# Editing a nanobody against a DUF4030 domain protein, round by round

The target is a DUF4030 domain-containing protein from Bacillaceae; DUF marks a domain of unknown function. The sequence used here may be only one domain of it.

Target sequence: MNPDQDQCKKCGAILENFLITKSWKRINCTIQTYKPLSFIISTSILSSDPTAKALGTEIESMIVEFLKSEEISPILDNEPYEIIVNSKDNKKIN

The site combines helical residues (Lys22, Ala54, Leu55, Thr57, Glu58, Ile59, Ser61, Met62, Glu65) with loop residues (Ser23, Trp24, Ser44, Ile45, Asp49, Pro50, Thr51). It offers a greasy surface around Trp24, Leu55, Ile59 and Met62, with acidic groups at Asp49, Glu58 and Glu65.

The binder is a nanobody of 113 residues, numbered sequentially along the chain rather than by an antibody scheme.

Starting design: QVQLQESGGGLVQPGGSLRLSCAASGTSVPHLVMGWYRQAPGKERELVASITRSGKPEYAESVEGRFTISRDNVKNTLYLQMNSLKPEDTAMYYCRDTLNDSWGQGTQVTVSS

Folding the sequences together gives this model.
């Protein structure tokens, strides 16, 4: 199994688990050769909102908690990753 | 769907106190950041206080030291304790769930002699 196929299976399994357990459809997982997995979360908040950074931080914490859980950690299997939380106007808020 | 209902507003004299409540219902997604906003006539709606799921509060400079935001995650209720009220605190106060961009209908606070 080549590295891209392995990352693809990890993304698929993790996303399916997230949708089932959290009922949240605004998360995506992307693959880039020789780069960490990217978990991208879309929000409806504007970057100018005074609570945008607080929201971005809380979302990231929730995703990290999920990825470290006993159910998900074995699937990730120490794969390096990053978490990107985007505002409605497409700015990183975490 | 997230539904928010505020209560606890009213008429109070300067220096008085009020406690606002906001009951949250109808969501399967956690309330990650909640906040109180206010809007006085002719002014834009402004953030008064916010609180994260873990309980970290932030306050507008104008209310720091006088207002206290808190939440009860068992009752799904957000609170704003307002002390040392001033006429400039007169406004419609709104509860918000930031993730869902859900707002209550508001509760009027009037501070007048």
């Amino acid at each position: 199994m080549n590295p891209d196929q392995d990352q693809c299976k990890k993304c698929g399994a993790i996303l399916e688990n997230f949708l089932i357990t959290k009922s949240w459809k605004r998360i995506n997982c992307t693959i880039q050769t020789y780069k960490p997995l990217s978990f991208i979360i879309s929000t409806s908040i504007l970057s100018s909102d005074p609570t945008a950074k607080a929201l971005g931080t809380e979302i990231e914490s929730m995703i990290v908690e999920f990825l470290k859980s006993e159910e998900i950690s074995p699937i990730l299997d120490n794969e390096p990753y990053e978490i990107i939380v985007n505002s409605k106007d497409n700015k990183k808020i975490n | 769907q997230v539904q928010l209902q505020e209560s606890g507003g009213g008429l109070v004299q300067p220096g008085g106190s009020l406690r606002l409540s906001c009951a949250a219902s109808g969501t399967s997604v956690p309330h990650l950041v909640m906040g109180w906003y206010r809007q006085a006539p002719g002014k834009e709606r402004e953030l008064v206080a916010s609180i994260t799921r873990s309980g970290k509060p932030e306050y507008a400079e104008s209310v720091e030291g006088r207002f206290t935001i808190s939440r009860d995650n068992v009752k799904n209720t957000l609170y704003l304790q307002m002390n040392s009220l001033k006429p400039e605190d007169t406004a419609m106060y709104y509860c918000r769930d930031t993730l869902n961009d859900s707002w209550g209908q508001g509760t009027q606070v009037t501070v007048s002699s």

In its modelled complex, binder Leu32 and Val33 (CDR1) and Leu99 (CDR3) lay against the greasy surface, with Thr98 beside Ile45 and Leu55. Arg96 formed a salt bridge with target Asp49, Thr52 touched target Glu58, and framework Leu47 covered Pro50 and Thr51. Every structure and every ranking below was computed, not measured, so whether any of these designs binds is unknown.

## Round 1

The edit was p.Glu58Ile, in CDR2 of the binder. It ranked far worse in the prediction, and the starting design remained the running best. Binder Glu58 (not the target residue of the same number) had no steady contact with the target, and the model could not place Ile58 reliably. The edit exchanged a charged side chain for a greasy one, but the contacts do not explain so large a drop.

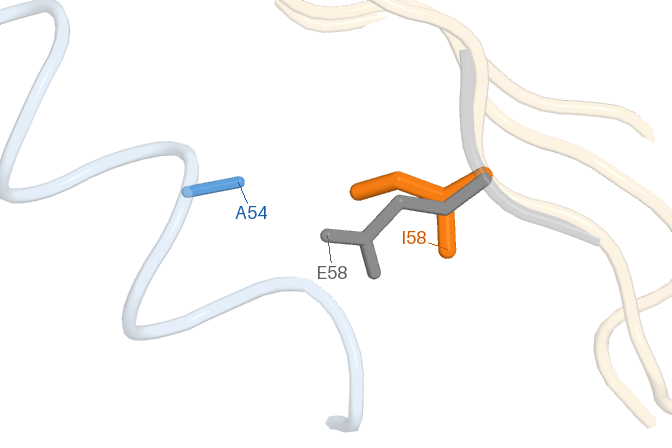
Close-up of p.Glu58Ile laid onto the earlier design's pose, with the old side chain gray, the new one orange and target residue Ala54 blue. In every panel, a dashed line is a polar contact in that particular model; the text follows the consensus of the predictions, so the two can differ.

## Round 2

The edit was p.Val33Asp, in CDR1. The modelled interaction got much weaker, so the running best did not change. Val33 had been packed against target Thr51, Ala54, Leu55 and Glu58, whereas Asp33 had no dependable position. The likely reason is charge: aspartate is poorly suited to a largely nonpolar pocket, and target Glu58 is negative too.

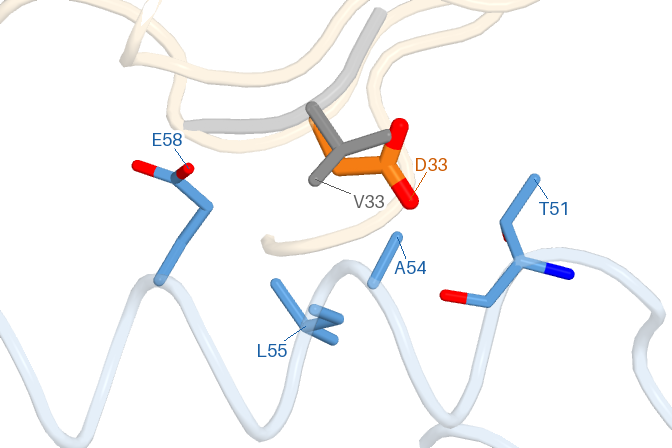
Close-up of p.Val33Asp laid onto the earlier design's pose, with target residues Thr51, Ala54, Leu55 and Glu58.

## Round 3

The edit was p.His31Phe, also in CDR1. It came out ahead in the prediction and became the running best. Neither His31 nor Phe31 made a steady contact with the target, so the gain cannot be traced to a new interaction at this position. An indirect effect on the loop is possible, but the contacts do not show one.

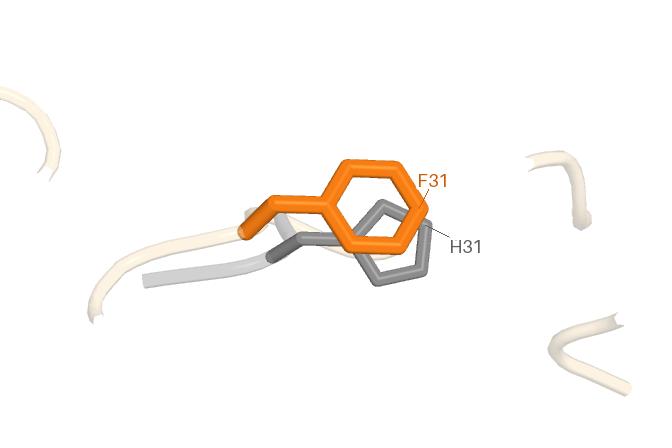
Close-up of p.His31Phe, with no target residue close enough to be drawn.

## Round 4

The edit was p.Val33Asp, as in round 2, now made alongside Phe31. It was predicted to weaken binding severely, and the running best stayed in place. Val33 now packed on target Thr51, Ala54 and Leu55, and once more its replacement could not be positioned with confidence. The same inference holds: a charged group is a poor substitute for a small greasy one here.

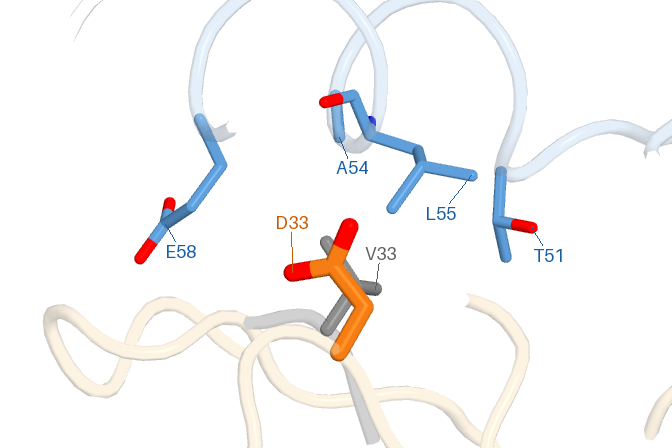
Close-up of p.Val33Asp, with target residues Thr51, Ala54, Leu55 and Glu58.

## Round 5

Two edits were made together: p.Leu32Asn in CDR1 and p.Leu99Lys in CDR3. The pair ranked far lower than the running best, which was kept. Leu32 had covered target Leu55, Glu58 and Ile59, and Leu99 had covered Trp24 and Leu55; neither new side chain was placed reliably. Putting polar and charged groups against this greasy surface probably cost packing, though the round cannot say which edit did more harm.

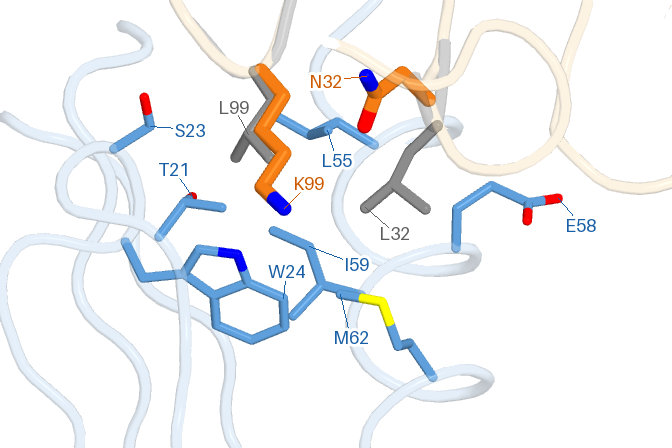
Close-up of p.Leu32Asn and p.Leu99Lys laid onto the earlier design's pose, with target residues Thr21, Ser23, Trp24, Leu55, Glu58, Ile59 and Met62.

## Round 6

The edits were p.Ser54Asp in CDR2 and p.Arg96Ser in CDR3. Together they came out far behind in the prediction, and the running best was retained. Ser54 had made only slight contact with target Glu58; Asp54 set a second negative charge near it. Arg96 had held a salt bridge with target Asp49, and Ser96 made no steady contact. Leu32 and Leu99 also both lost their packing on Leu55, while picking up other neighbors. Unfavorable charge changes at both positions offer a plausible reason, but their shares cannot be separated.

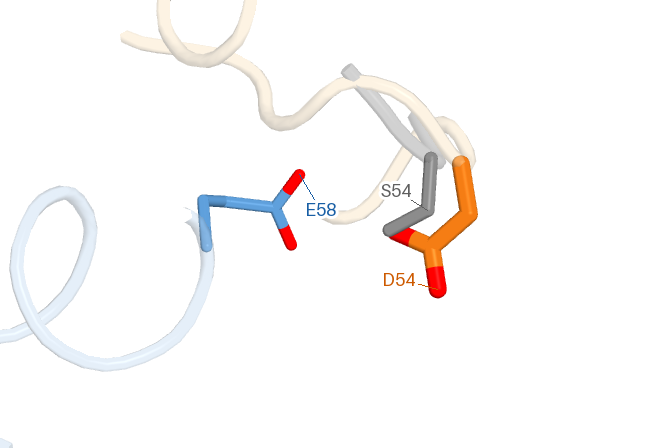
Close-up of p.Ser54Asp, with target residue Glu58.

## Round 7

The edit was p.Thr98Ile, in CDR3. The modelled interaction became much weaker, leaving the running best as it was. Thr98 had packed on target Ile45 and Leu55 while hydrogen bonding to Thr51. Ile98 had no trustworthy placement. Isoleucine is greasy enough for the first two neighbors but cannot make a side-chain hydrogen bond, which may be what was missed.

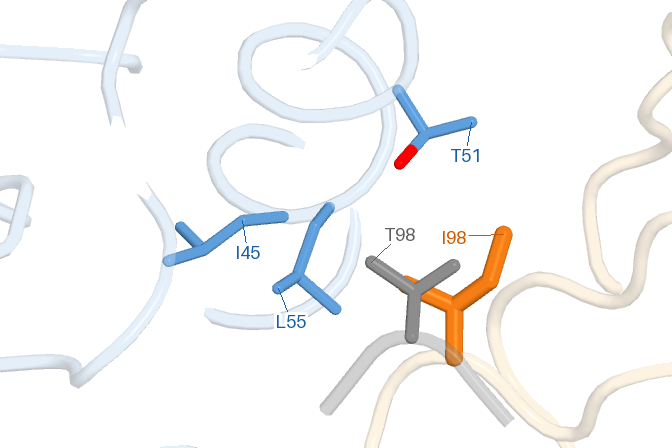
Close-up of p.Thr98Ile, with target residues Ile45, Thr51 and Leu55.

## Round 8

The edit was p.Pro57Ile, in CDR2. It ranked better in the prediction and was carried forward as the running best. Neither Pro57 nor Ile57 had a steady target contact. Elsewhere in the same loop, the backbone of Ser54 gained a hydrogen bond to target Glu58. Replacing proline, which restricts the backbone, may have let the loop settle differently, but that link is only an inference.

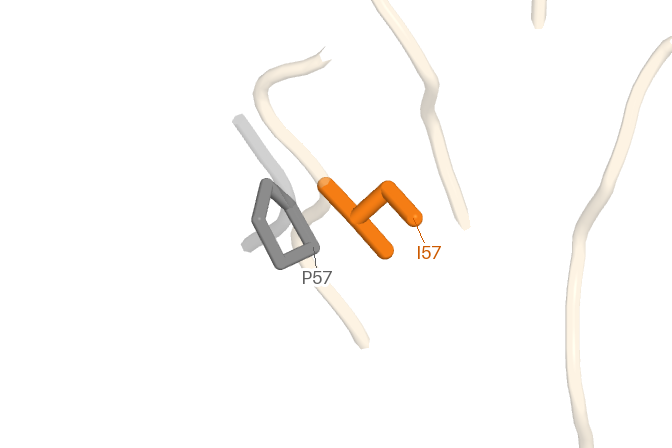
Close-up of p.Pro57Ile, with no target residue close enough to be drawn.

## Round 9

The edits were p.Leu32Arg in CDR1 and p.Ser50His in CDR2. This pair was predicted to bind far more weakly than the running best, which did not change. Leu32 had packed on target Leu55, Glu58 and Ile59; Ser50 had only grazed Thr51. Neither replacement settled into a confident position. Arginine could in principle attract Glu58, yet its charge suits the greasy neighbors badly. How much His50 contributed is unknown.

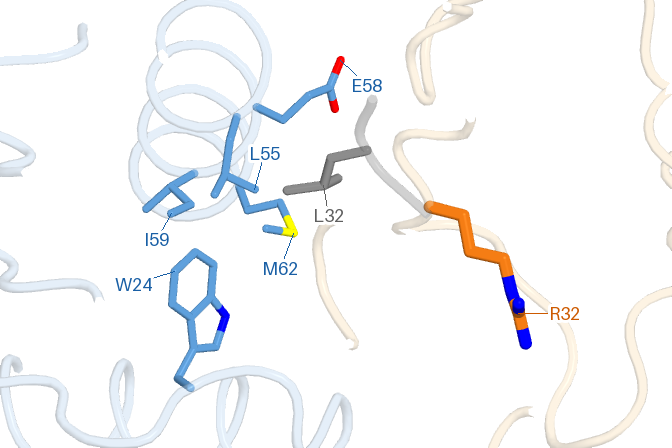
Close-up of p.Leu32Arg, with target residues Trp24, Leu55, Glu58, Ile59 and Met62.

## Round 10

The edit was p.Val33Asp, this time with both Phe31 and Ile57 present. It ranked far worse, and the running best was unaffected. Val33 had again been packed on target Thr51, Ala54 and Leu55, and Asp33 again lacked a reliable pose. Across three backgrounds the predicted result was the same, consistent with a nonpolar pocket that does not accommodate a negative charge.

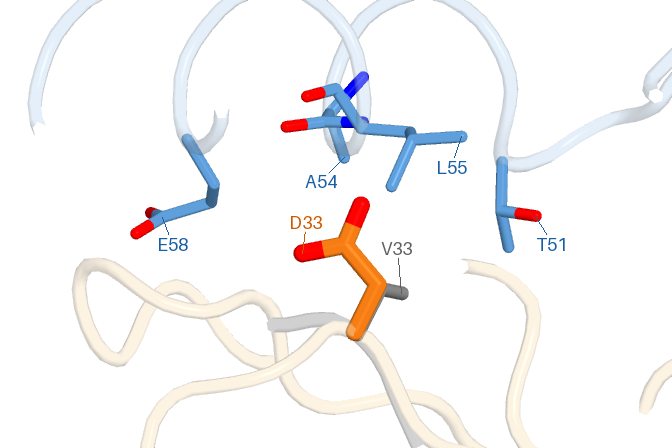
Close-up of p.Val33Asp laid onto the earlier design's pose, with target residues Thr51, Ala54, Leu55 and Glu58.

## Round 11

The edit was p.Thr52Leu, in CDR2. In the prediction it fell far behind the running best, which was kept. Thr52 had both packed on target Glu58 and hydrogen bonded to it, while Leu52 could not be placed with confidence. Leucine's side chain cannot form that hydrogen bond, so an acidic partner was probably left without a polar one.

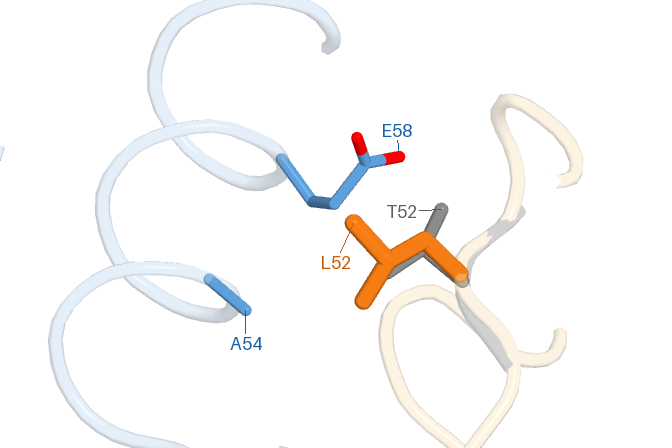
Close-up of p.Thr52Leu, with target residues Ala54 and Glu58.

## Round 12

The edit was p.Glu58Ile, seen in round 1 and now made in the improved background. It again ranked far lower, and the running best stood. Binder Glu58 had no steady target contact; Ile58 merely brushed target Pro50. At the same time, Thr98 lost its hydrogen bond to Thr51. That loss may be part of the cost, but how an edit at position 58 leads to it is not evident from the contacts.

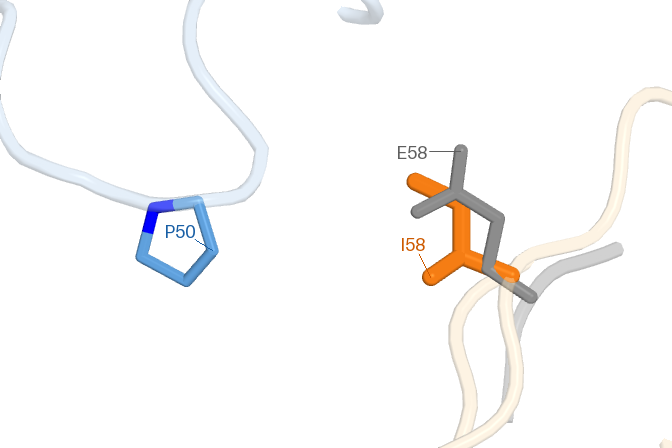
Close-up of p.Glu58Ile, with target residue Pro50.

## Round 13

The edits were p.Leu32Phe in CDR1 and p.Ser54Arg in CDR2. The pair was predicted to strengthen binding and became the running best. Phe32 kept the contacts of Leu32 with target Leu55, Glu58 and Ile59 and added Trp24 and Met62. Arg54 replaced serine's hydrogen bonds to Glu58 with a salt bridge, and also packed on and hydrogen bonded to Ser61. A larger aromatic surface and an opposite charge both suit their surroundings, but the gain belongs to the pair.

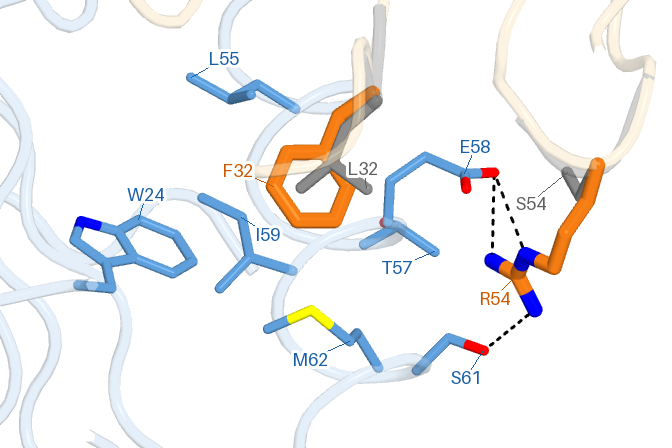
Close-up of p.Leu32Phe and p.Ser54Arg, with target residues Trp24, Leu55, Thr57, Glu58, Ile59, Ser61 and Met62.

## Round 14

The edits were p.Arg96Gly and p.Leu99Arg, both in CDR3. Together they made the modelled interaction much weaker, so the running best was not replaced. Arg96 had paired with target Asp49, and Leu99 had packed on Trp24 and Leu55; the model gave neither new residue a dependable position. Glycine has no side chain to answer the aspartate, and arginine puts charge against a greasy patch. Either could account for the drop.

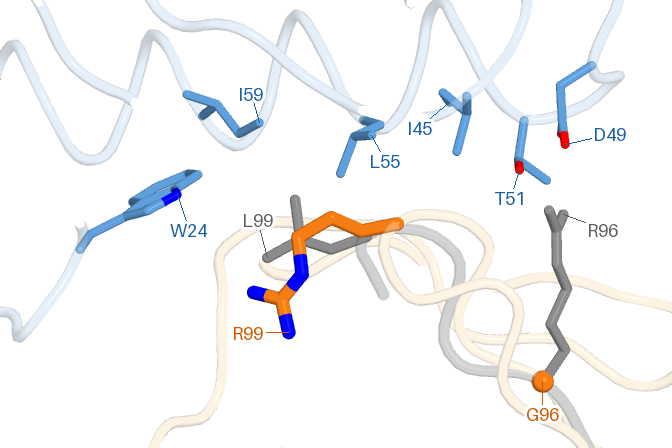
Close-up of p.Arg96Gly and p.Leu99Arg laid onto the earlier design's pose, with target residues Trp24, Ile45, Asp49, Thr51, Leu55 and Ile59.

## Round 15

The edits were p.Phe32Met in CDR1 and p.Arg54Ser in CDR2. The pair ranked worse, though not drastically so, and the running best was kept. Met32 held on to target Leu55, Glu58, Ile59 and Met62 but gave up Trp24. Ser54 went back to hydrogen bonding with Glu58, without the salt bridge or the contacts with Ser61. Losing aromatic surface and a positive charge fits the modest setback, with the two effects still entangled.

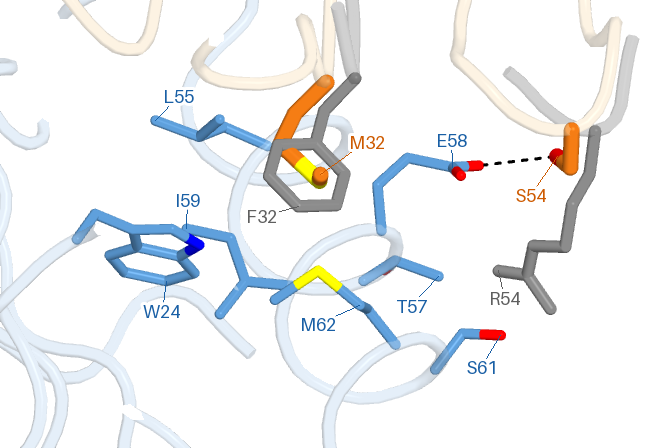
Close-up of p.Phe32Met and p.Arg54Ser, with target residues Trp24, Leu55, Thr57, Glu58, Ile59, Ser61 and Met62.

## Round 16

The edit was p.Thr98Asn, in CDR3. It came out far behind in the prediction, and the running best remained. Asn98 preserved the hydrogen bond to target Thr51 and the packing on it, but lost Ile45 and Leu55. Several new contacts formed elsewhere without rescuing the ranking. Together with round 7, this suggests that position 98 needs both a polar group and some greasy surface.

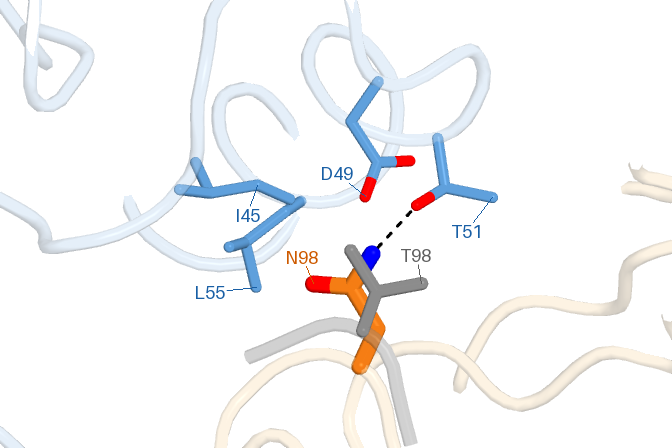
Close-up of p.Thr98Asn, with target residues Ile45, Asp49, Thr51 and Leu55.

## Round 17

The edit was p.Phe32Arg, in CDR1. It was predicted to weaken binding greatly, leaving the running best unchanged. Phe32 had packed on target Trp24, Leu55, Glu58, Ile59 and Met62, and Arg32 found no reliable position among them. As the only edit in the round, it isolates the position: a charged side chain appears ill suited to these mostly greasy neighbors, even with Glu58 close by.

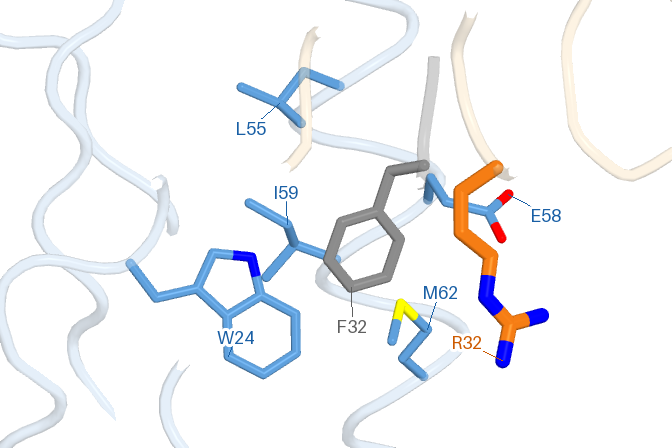
Close-up of p.Phe32Arg, with target residues Trp24, Leu55, Glu58, Ile59 and Met62.

## Round 18

The edit was p.Arg96Tyr, in CDR3. The prediction ranked it far lower, and the running best was retained. Arg96 had formed a salt bridge with target Asp49; Tyr96 made only marginal contact with that residue. Tyrosine is large and can hydrogen bond, but it carries no positive charge, which is probably what this aspartate calls for.

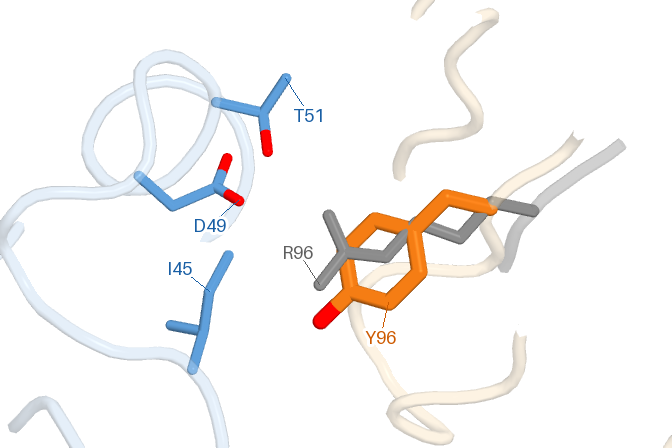
Close-up of p.Arg96Tyr, with target residues Ile45, Asp49 and Thr51.

## Round 19

The edit was p.Ser50Thr, in CDR2. It ranked worse, by a plain rather than a large margin, and the running best held. Ser50 and Thr50 both touched target Thr51 only lightly. Nearby, Thr98 lost its packing on Thr51, while Arg53 and Arg54 gained contacts. The extra bulk of threonine may have disturbed the fit, but the mixed changes do not settle it.

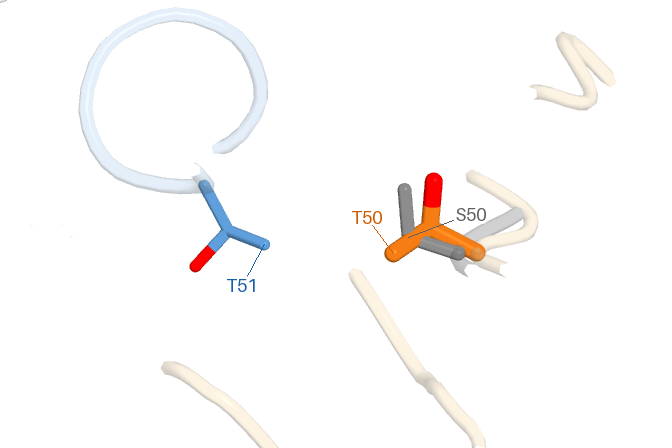
Close-up of p.Ser50Thr, with target residue Thr51.

## The final design

The overall best was the design from round 13, which carries p.His31Phe, p.Leu32Phe, p.Ser54Arg and p.Pro57Ile.

Final design: QVQLQESGGGLVQPGGSLRLSCAASGTSVPFFVMGWYRQAPGKERELVASITRRGKIEYAESVEGRFTISRDNVKNTLYLQMNSLKPEDTAMYYCRDTLNDSWGQGTQVTVSS

It ranked far better than the starting design, and its predicted interface is moderately confident.

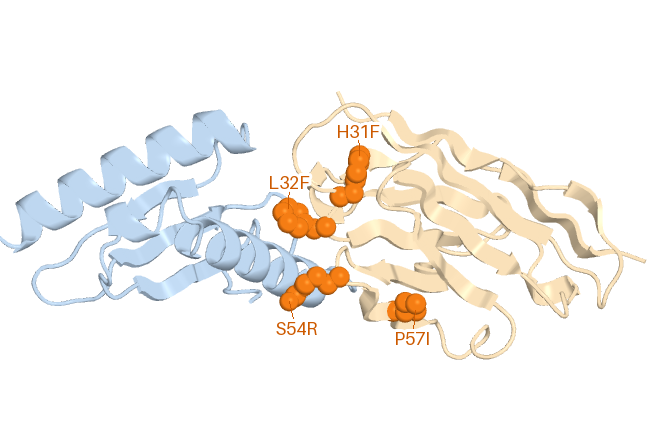
The whole final complex, with the target pale blue, the binder pale orange and the side chains that differ from the start shown as orange spheres.

## What this target wants from a binder

The predictions favor a greasy CDR1 set against the target's helical surface. Position 32 does best with a large nonpolar side chain: phenylalanine reached Trp24, Leu55, Ile59 and Met62, and arginine alone in its place was heavily penalized. Phenylalanine's edge over leucine or methionine is less certain, because position 54 changed each time. Position 33 favors a compact nonpolar residue such as valine; aspartate failed there in all three backgrounds. Leucine at 99 also looks suitable, though its charged replacements were tested only in pairs.

Around this core, the predictions favor matching the target's polar groups. Arginine at 96 answers Asp49, and tyrosine alone could not stand in for it. Threonine at 52 serves Glu58 better than leucine. Threonine at 98 combines a hydrogen bond to Thr51 with packing on Ile45 and Leu55, and neither isoleucine nor asparagine matched it. Arginine at 54 suits Glu58 and Ser61, but its own contribution was never isolated. Arg53, untested here, forms salt bridges with Glu58 and Glu65 in the final model.

What to avoid, then, is charge against the greasy surface, negative charge near Glu58, and the loss of a polar partner for Asp49 or Thr51. Positions with little or no direct contact still matter: phenylalanine at 31 and isoleucine at 57 were favored, while isoleucine at 58 and threonine at 50 were not, for reasons the contacts leave largely open.